Reading nanobody mutations against a stress responsive A/B barrel domain

How does a binder grip a surface that is partly oily and partly polar? The target, a stress responsive A/B barrel domain from Cyclonatronum, offers a site where nonpolar side chains on strands lie among amides and loop backbone. Covering the first kind sheds water favorably, while covering the second is costly unless new hydrogen bonds replace those to water. Every structure and every effect on binding here is computed, not measured.

Target sequence: MKQSMILHSVYFYFKTDTPEEIFEQQRERIFELNNQLSVVQLTFAGPPAGIERDVVDNSYGMSLHMLFQDEADLNTYQQHELHQKFVADFKPYWTSIKVYDTSV

Starting nanobody sequence: QVQLQESGGGLVQAGGSLRLSCAASGNISSVGYYGWYRQAPGKEREFVAGIFGEQINYADSVKGRFTISRDNAKNTVYLQMNSLKPEDTAVYYCAAVDFIKITSYWGQGTQVTVSS

Modelled complex:
């Protein structure tokens, strides 16, 4: 049985005038999710690198990238109360998010 | 093509130690993540430990007892398993992820058996 891992990528777009400390607080909370939820095997999070090319979208404010063994583990993460608290605390600052789940 | 070969498994008494090795070969220049996974009979495969650069993660069940490390010169990843318990009995698999080709590779597995 072929089994692919999932690279879960989320790009957060922030409201105008979001306080600067919110970006750092959100980034810290993303790494706390990694530390507290063992289904998360790898985490990266940060702002756009700012590279200027026609195809590069620099309009988001922060992205996260997490590796999961499979969809069941991703679902466990998404349904966990710590994840729900993260969303509740930071969603008021977002205008939108974009989610890409890549099979690896 | 990437090949992963696990070694170091075997039979050990509870409380003992083993060190597993995962030798990576082939076109590995864009492989960034290595992980250890295990599957006991009748159970689903589970994550044990993973390493990417300086970032290391462990399953709760092995924290404090298992240590993942890598030797870049030998293209080998290790899992040092201390204070082994019968519930650690499983086939242990090494996996790698190539983030440029967006694919994963798996070894054949090595059996670890911990007797009480």
């Amino acid at each position: 049985m072929k089994q692919s891992m999932i690279l879960h990528s989320v790009y957060f777009y922030f409201k105008t005038d979001t306080p600067e400390e919110i970006f750092e607080q959100q980034r810290e909370r993303i790494f706390e999710l990694n530390n507290q939820l063992s289904v998360v095997q790898l985490t990266f999070a940060g702002p756009p690198a700012g590279i200027e090319r026609d195809v590069v979208d620099n309009s988001y404010g922060m992205s996260l990238h997490m590796l999961f063994q499979d969809e069941a583990d991703l679902n466990t993460y998404q349904q966990h109360e710590l994840h729900q608290k993260f969303v509740a605390d930071f969603k008021p600052y977002w205008t939108s998010i974009k989610v890409y789940d890549t099979s690896v | 093509q990437v090949q992963l070969q696990e070694s170091g498994g075997g039979l050990v008494q509870a409380g003992g130690s083993l060190r597993l090795s995962c030798a990576a070969s082939g076109n590995i220049s864009s492989v960034g993540y290595y992980g250890w996974y295990r599957q006991a009979p009748g159970k689903e495969r589970e994550f044990v430990a993973g390493i990417f650069g300086e970032q290391i993660n462990y399953a709760d069940s092995v924290k404090g007892r298992f240590t993942i490390s890598r030797d870049n010169a030998k293209n080998t990843v290790y899992l040092q398993m201390n204070s082994l318990k019968p519930e650690d009995t499983a086939v242990y698999y090494c996996a790698a992820v190539d983030f440029i080709k967006i694919t994963s590779y798996w070894g054949q597995g090595t059996q670890v058996t911990v007797s009480s």

Residues are numbered sequentially along each chain, without an antibody numbering scheme. Mutations are always in the binder, and each mutant is made from and compared with the reference, the best design so far. At first that is the starting nanobody, which the model cannot place confidently on the target.

Does S to T at position 104, in CDR3, leave the target more firmly bound? Result: No, less firmly, according to the prediction. Threonine keeps the hydroxyl and adds a methyl group, but neither version settles into a reliable pose, so contacts cannot explain the loss.

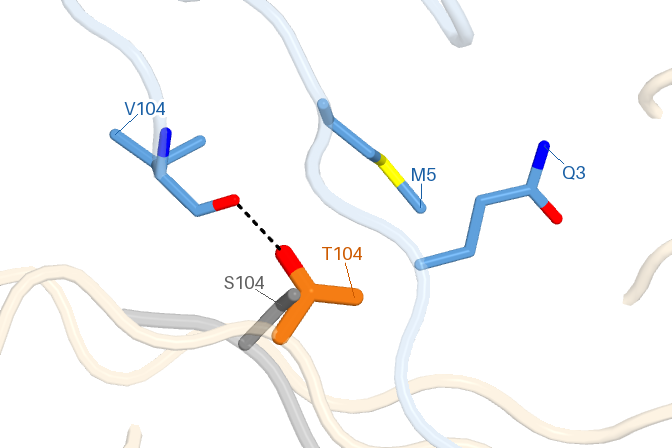
S to T at binder position 104 near target Q3, M5 and V104, with the old side chain gray, the new one orange and target residues blue, as in all close-ups. Here and below, any dashes link polar atoms that lie close in one sampled model; the description keeps to bonds found in a majority of the models.

How does T to I at position 103 compare with the reference? Result: Its predicted affinity falls short. This CDR3 side chain trades a hydroxyl for more hydrocarbon, and the binder's placement remains uncertain.

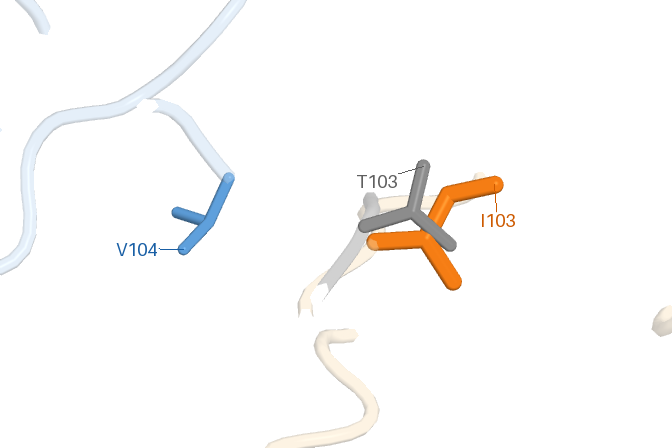
T to I at binder position 103, with target V104.

Should we worry that F to L at position 52, in CDR2, harms binding? Result: Yes, binding is predicted to worsen. Leucine is still nonpolar but lacks the broad, flat ring. With no trustworthy pose for either design, the ring's importance is only a guess.

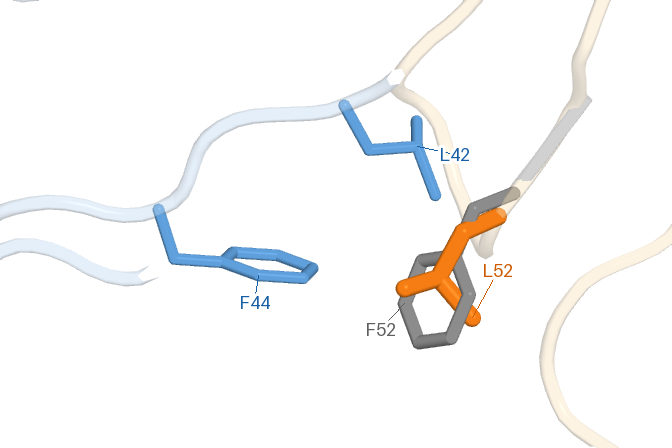
F to L at binder position 52, with target L42 and F44.

Does F to Y at position 52 reduce affinity? Result: No, the computed affinity stays about the same. The mutant does yield a pose, with Y52 resting on target L42 and F44, strand residues whose nonpolar surfaces suit an aromatic ring. The starting design remains the reference.

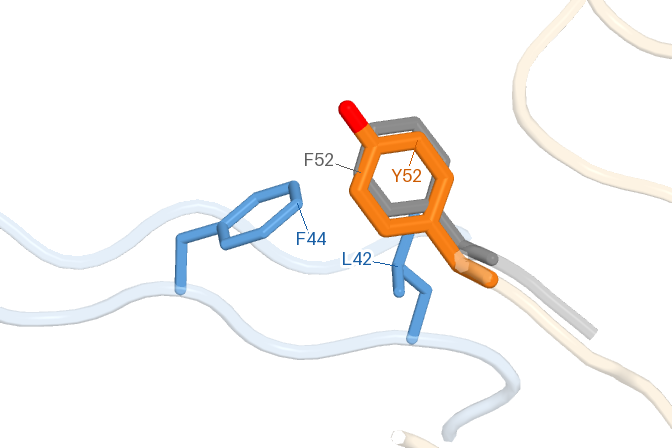
F to Y at binder position 52, with target L42 and F44.

Is affinity enhanced by combining F to L at position 52 with N to Y at position 57? Result: No, it is predicted to diminish. This CDR2 pair gives no dependable pose. Since L52 is unfavorable alone, we cannot tell what Y57 contributes.

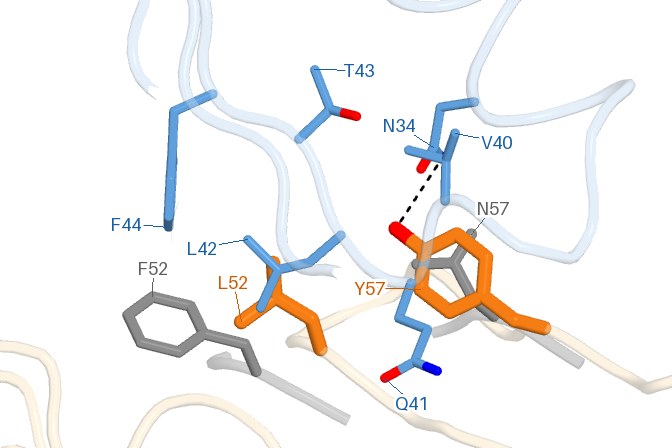
F to L at binder position 52 and N to Y at position 57, with target N34 and V40 through F44.

Does binding rise after I to V at position 100? Result: No, it stays about flat in the model. The shorter CDR3 side chain makes no lasting contact with the target, which may be why removing a carbon matters little. The reference is unchanged.

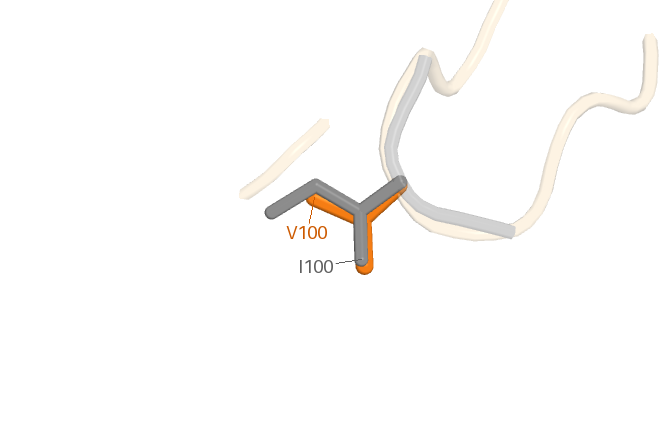
I to V at binder position 100, with no target residue close enough to draw.

Does N to A at position 57 give a firmer hold? Result: No, the predicted hold is weaker. Alanine removes an amide that can donate and accept hydrogen bonds, though without a settled pose no particular lost bond can be named.

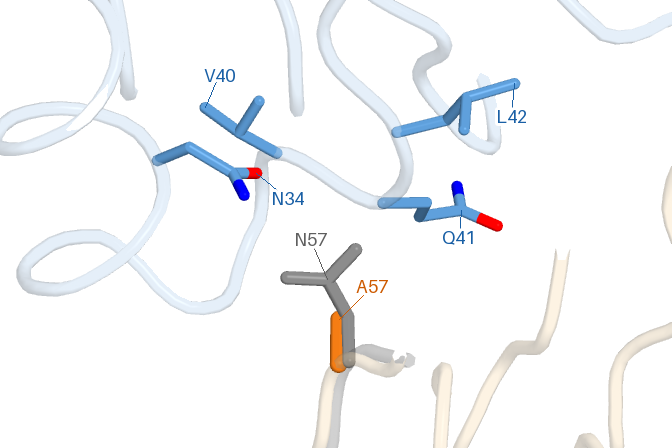
N to A at binder position 57, with target N34, V40, Q41 and L42.

Where does Y to G at position 33, in CDR1, stand against the reference? Result: It falls short in computed affinity. Glycine deletes the side chain and loosens the backbone. Either could matter, and the uncertain placement does not distinguish them.

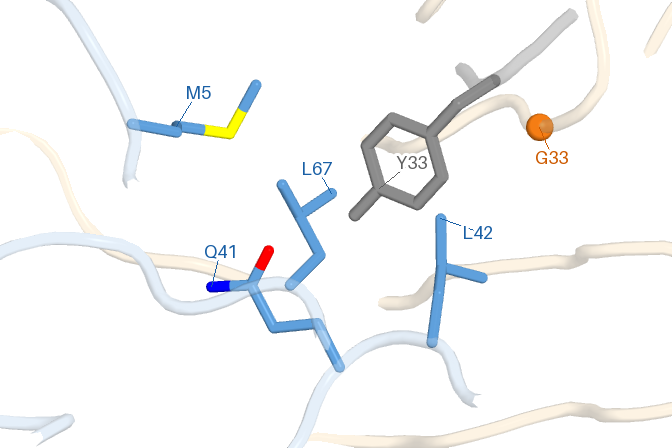
Y to G at binder position 33, with target M5, Q41, L42 and L67.

Is F to V at position 52 cause for concern? Result: Yes, the model expects poorer binding, again with no clear pose. Leucine and valine both lose ground here while tyrosine holds level, which suggests a preference for a ring.

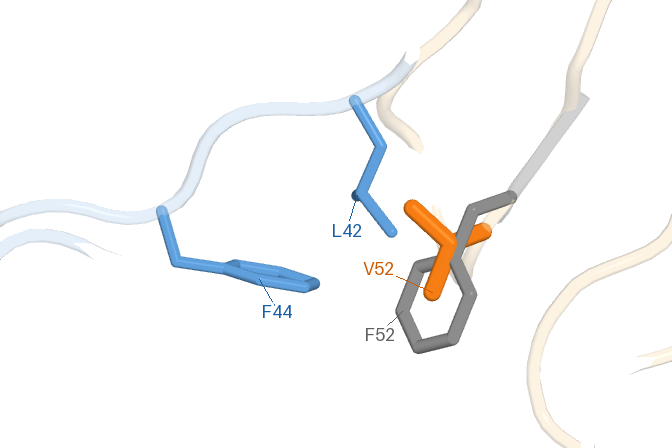
F to V at binder position 52, with target L42 and F44.

Does Y to I at position 33 lower affinity? Result: Yes, the prediction is lower. The docking is still unresolved, but as both isoleucine and glycine fare worse, tyrosine's ring, its hydroxyl or both probably count.

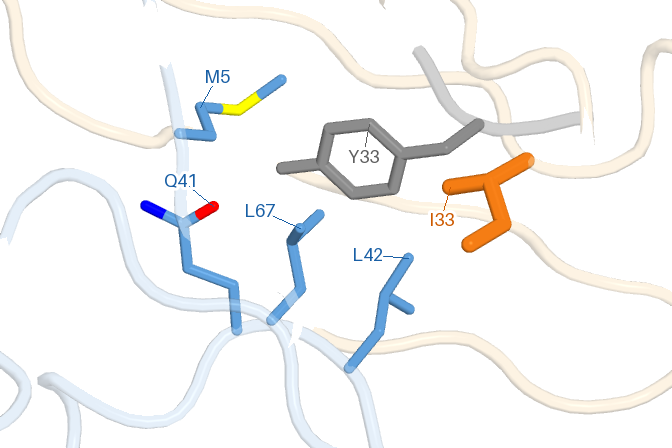
Y to I at binder position 33, with target M5, Q41, L42 and L67.

Does I to L at position 102, in CDR3, enhance affinity? Result: Yes, predicted affinity is enhanced. The binder now has a definite pose, with its L102 against target V104. The two side chains are isomers, so shape is the likely cause: leucine branches farther from the backbone and may meet the valine more easily. This mutant becomes the reference.

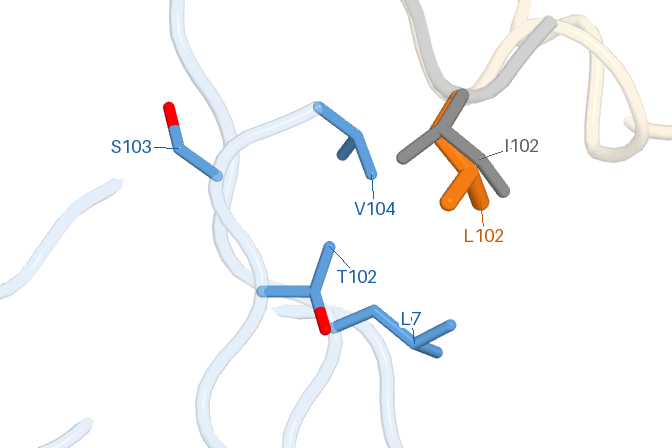
I to L at binder position 102, with target L7, T102, S103 and V104.

Does binding rise after L to T at position 102? Result: No, it falls in the calculation. The contact with target V104 gives way to an uncertain pose. Threonine is shorter and more polar and, like isoleucine, branches right beside the backbone, all plausible handicaps here.

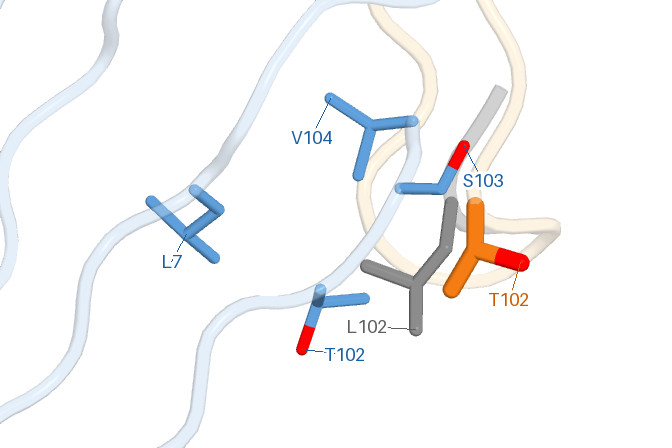
L to T at binder position 102, with target L7, T102, S103 and V104.

With L102 in place, does F to Y at position 52 bind the target more firmly? Result: No, it is predicted to bind about as firmly. Both rings lie against target L42 and F44, and the hydroxyl adds no evident contact. F52 stays.

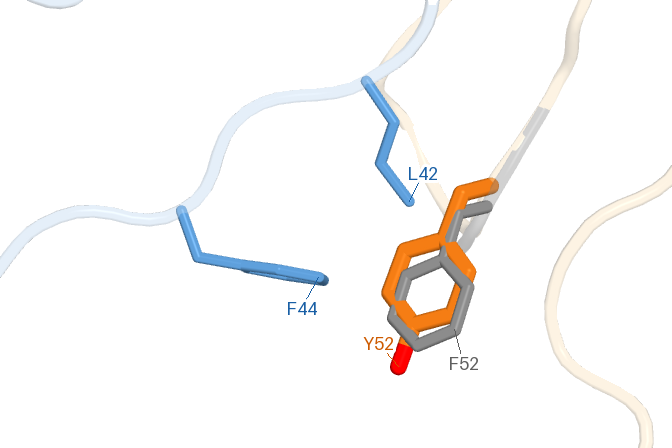
F to Y at binder position 52, with target L42 and F44.

How does A to H at position 59, in CDR2, measure up? Result: It outperforms the reference in predicted affinity. Alanine only grazes target S38, a loop residue, whereas histidine's larger, polar ring packs against it. The backbone of binder D60 also gains a hydrogen bond to S38. These gains apparently outweigh a lost hydrogen bond between binder Y33 and target Q41, and H59 joins the reference.

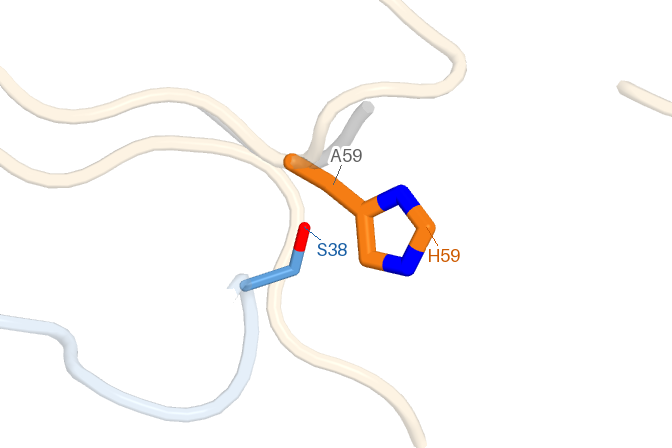
A to H at binder position 59, with target S38.

Might N to K at position 57 damage binding? Result: No, it is predicted to improve greatly. Asparagine hydrogen bonds to target N34 and to the backbone of Q41. Lysine keeps asparagine's packing on Q41 but bonds instead to the backbone of target N34, L37 and V40, where a helix runs into a loop. Backbone carbonyls carry partial negative charge, and lysine's long arm ends in a positive group that can donate to several at once, a likely source of the gain.

Elsewhere, binder Y33 gains packing on target L42 and binder Y93 on target M1, while binder L102 slips from target V104. This mutant is the new reference.

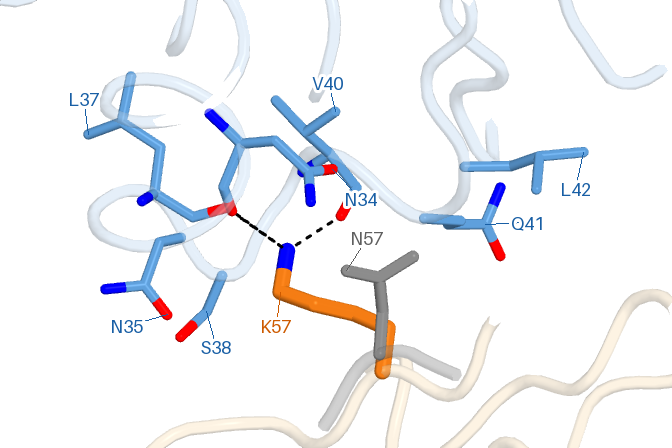
N to K at binder position 57, with target N34, N35, L37, S38, V40, Q41 and L42.

Does K to V at position 57 reduce affinity? Result: Yes, the predicted drop is large. Valine still leans on target Q41, and binder L102 regains target V104, but the hydrogen bonds to the target backbone vanish. Packing alone seems a poor substitute, consistent with alanine's earlier loss. K57 stays.

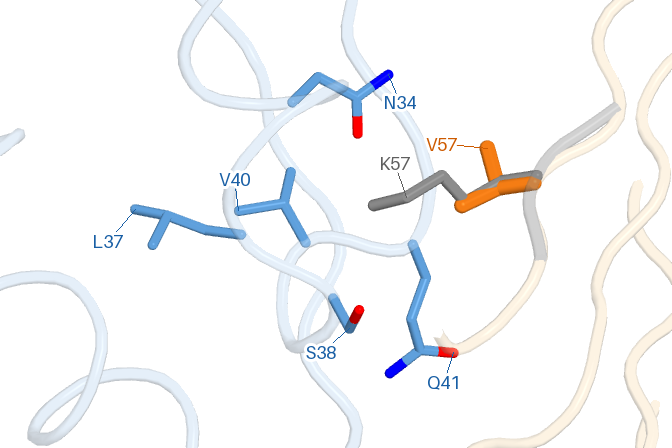
K to V at binder position 57, with target N34, L37, S38, V40 and Q41.

Do L to M at position 102 and S to T at position 104 together enhance affinity? Result: Yes, the computed affinity improves. Binder L102 merely brushes target T102, S103 and V104, while the longer, flexible methionine packs on T102 and V104. Binder T104 does what serine does, touching target M5 and hydrogen bonding to the backbone of target V104. Binder F99 also gains target L67.

The new contacts make methionine a tempting explanation, but it is never tried alone, and T104 alone loses only in the poorly placed starting design. The credit belongs to the pair, and both enter the reference.

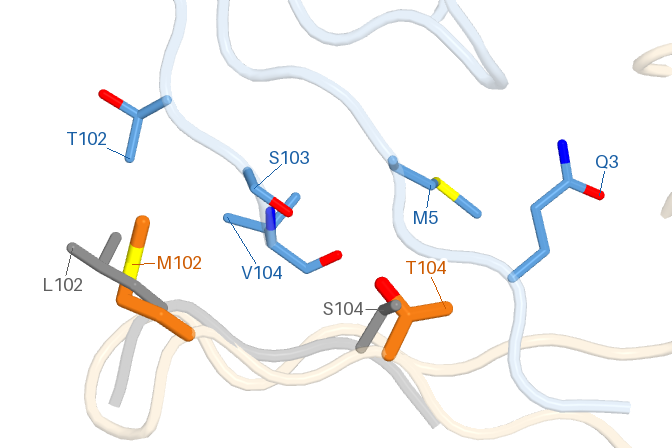
L to M at binder position 102 and S to T at position 104, with target Q3, M5, T102, S103 and V104.

Does binding rise after F to W at position 99, in CDR3? Result: No, it is predicted to fall. Phenylalanine touches target L42 and L67, whereas tryptophan keeps only L42, and binder M102 loses target T102. The larger ring may fit badly enough to disturb the loop. F99 stays.

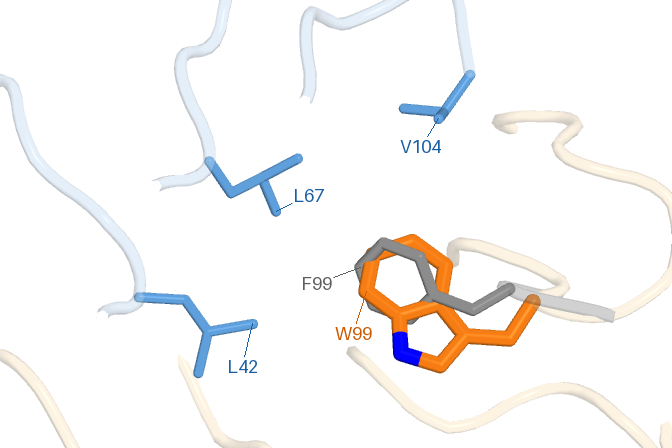
F to W at binder position 99, with target L42, L67 and V104.

The best design overall carries N to K at position 57, A to H at position 59, I to M at position 102 and S to T at position 104. It has a confidently modelled interface and is predicted to bind far better than the start.

Final sequence: QVQLQESGGGLVQAGGSLRLSCAASGNISSVGYYGWYRQAPGKEREFVAGIFGEQIKYHDSVKGRFTISRDNAKNTVYLQMNSLKPEDTAVYYCAAVDFIKMTTYWGQGTQVTVSS

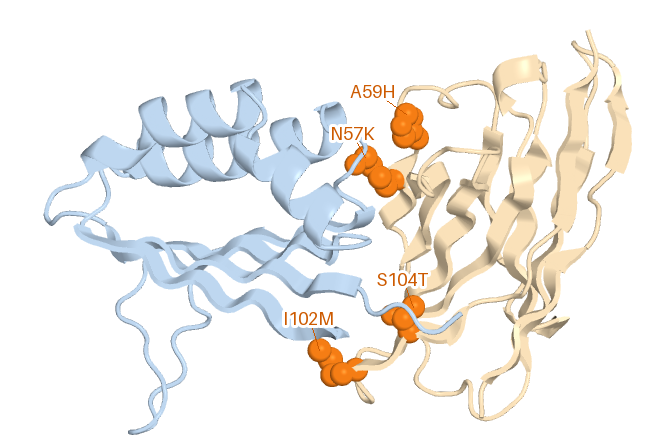
The final complex, with the target pale blue, the binder pale orange and side chains that differ from the start as orange spheres.

So what does this target want? The predictions favor, above all, a long, positively charged donor at binder position 57 to meet the backbone of target N34, L37 and V40, with histidine at 59 against target S38. They favor aromatic side chains over the nonpolar strands: binder F52 or Y52 on target L42 and F44, and binder Y33 and F99 on target L42 and L67. In the final model, Y33 also hydrogen bonds to target Q41 again.

Near the target's C terminus, they favor leucine at binder position 102 or, better, methionine paired with threonine at 104, whose hydroxyl can bond to target backbone. Framework residues, never varied here, complete the modelled interface, including binder Y37 at target Q41, R45 at target Q3 and Q69, and W106 at target M1 and M5.

The predictions disfavor alanine or valine at binder position 57, leucine or valine at 52, glycine or isoleucine at 33, isoleucine or threonine at 102 and tryptophan at 99. Isoleucine at 103 also loses, though, like several of these, only where the pose is uncertain.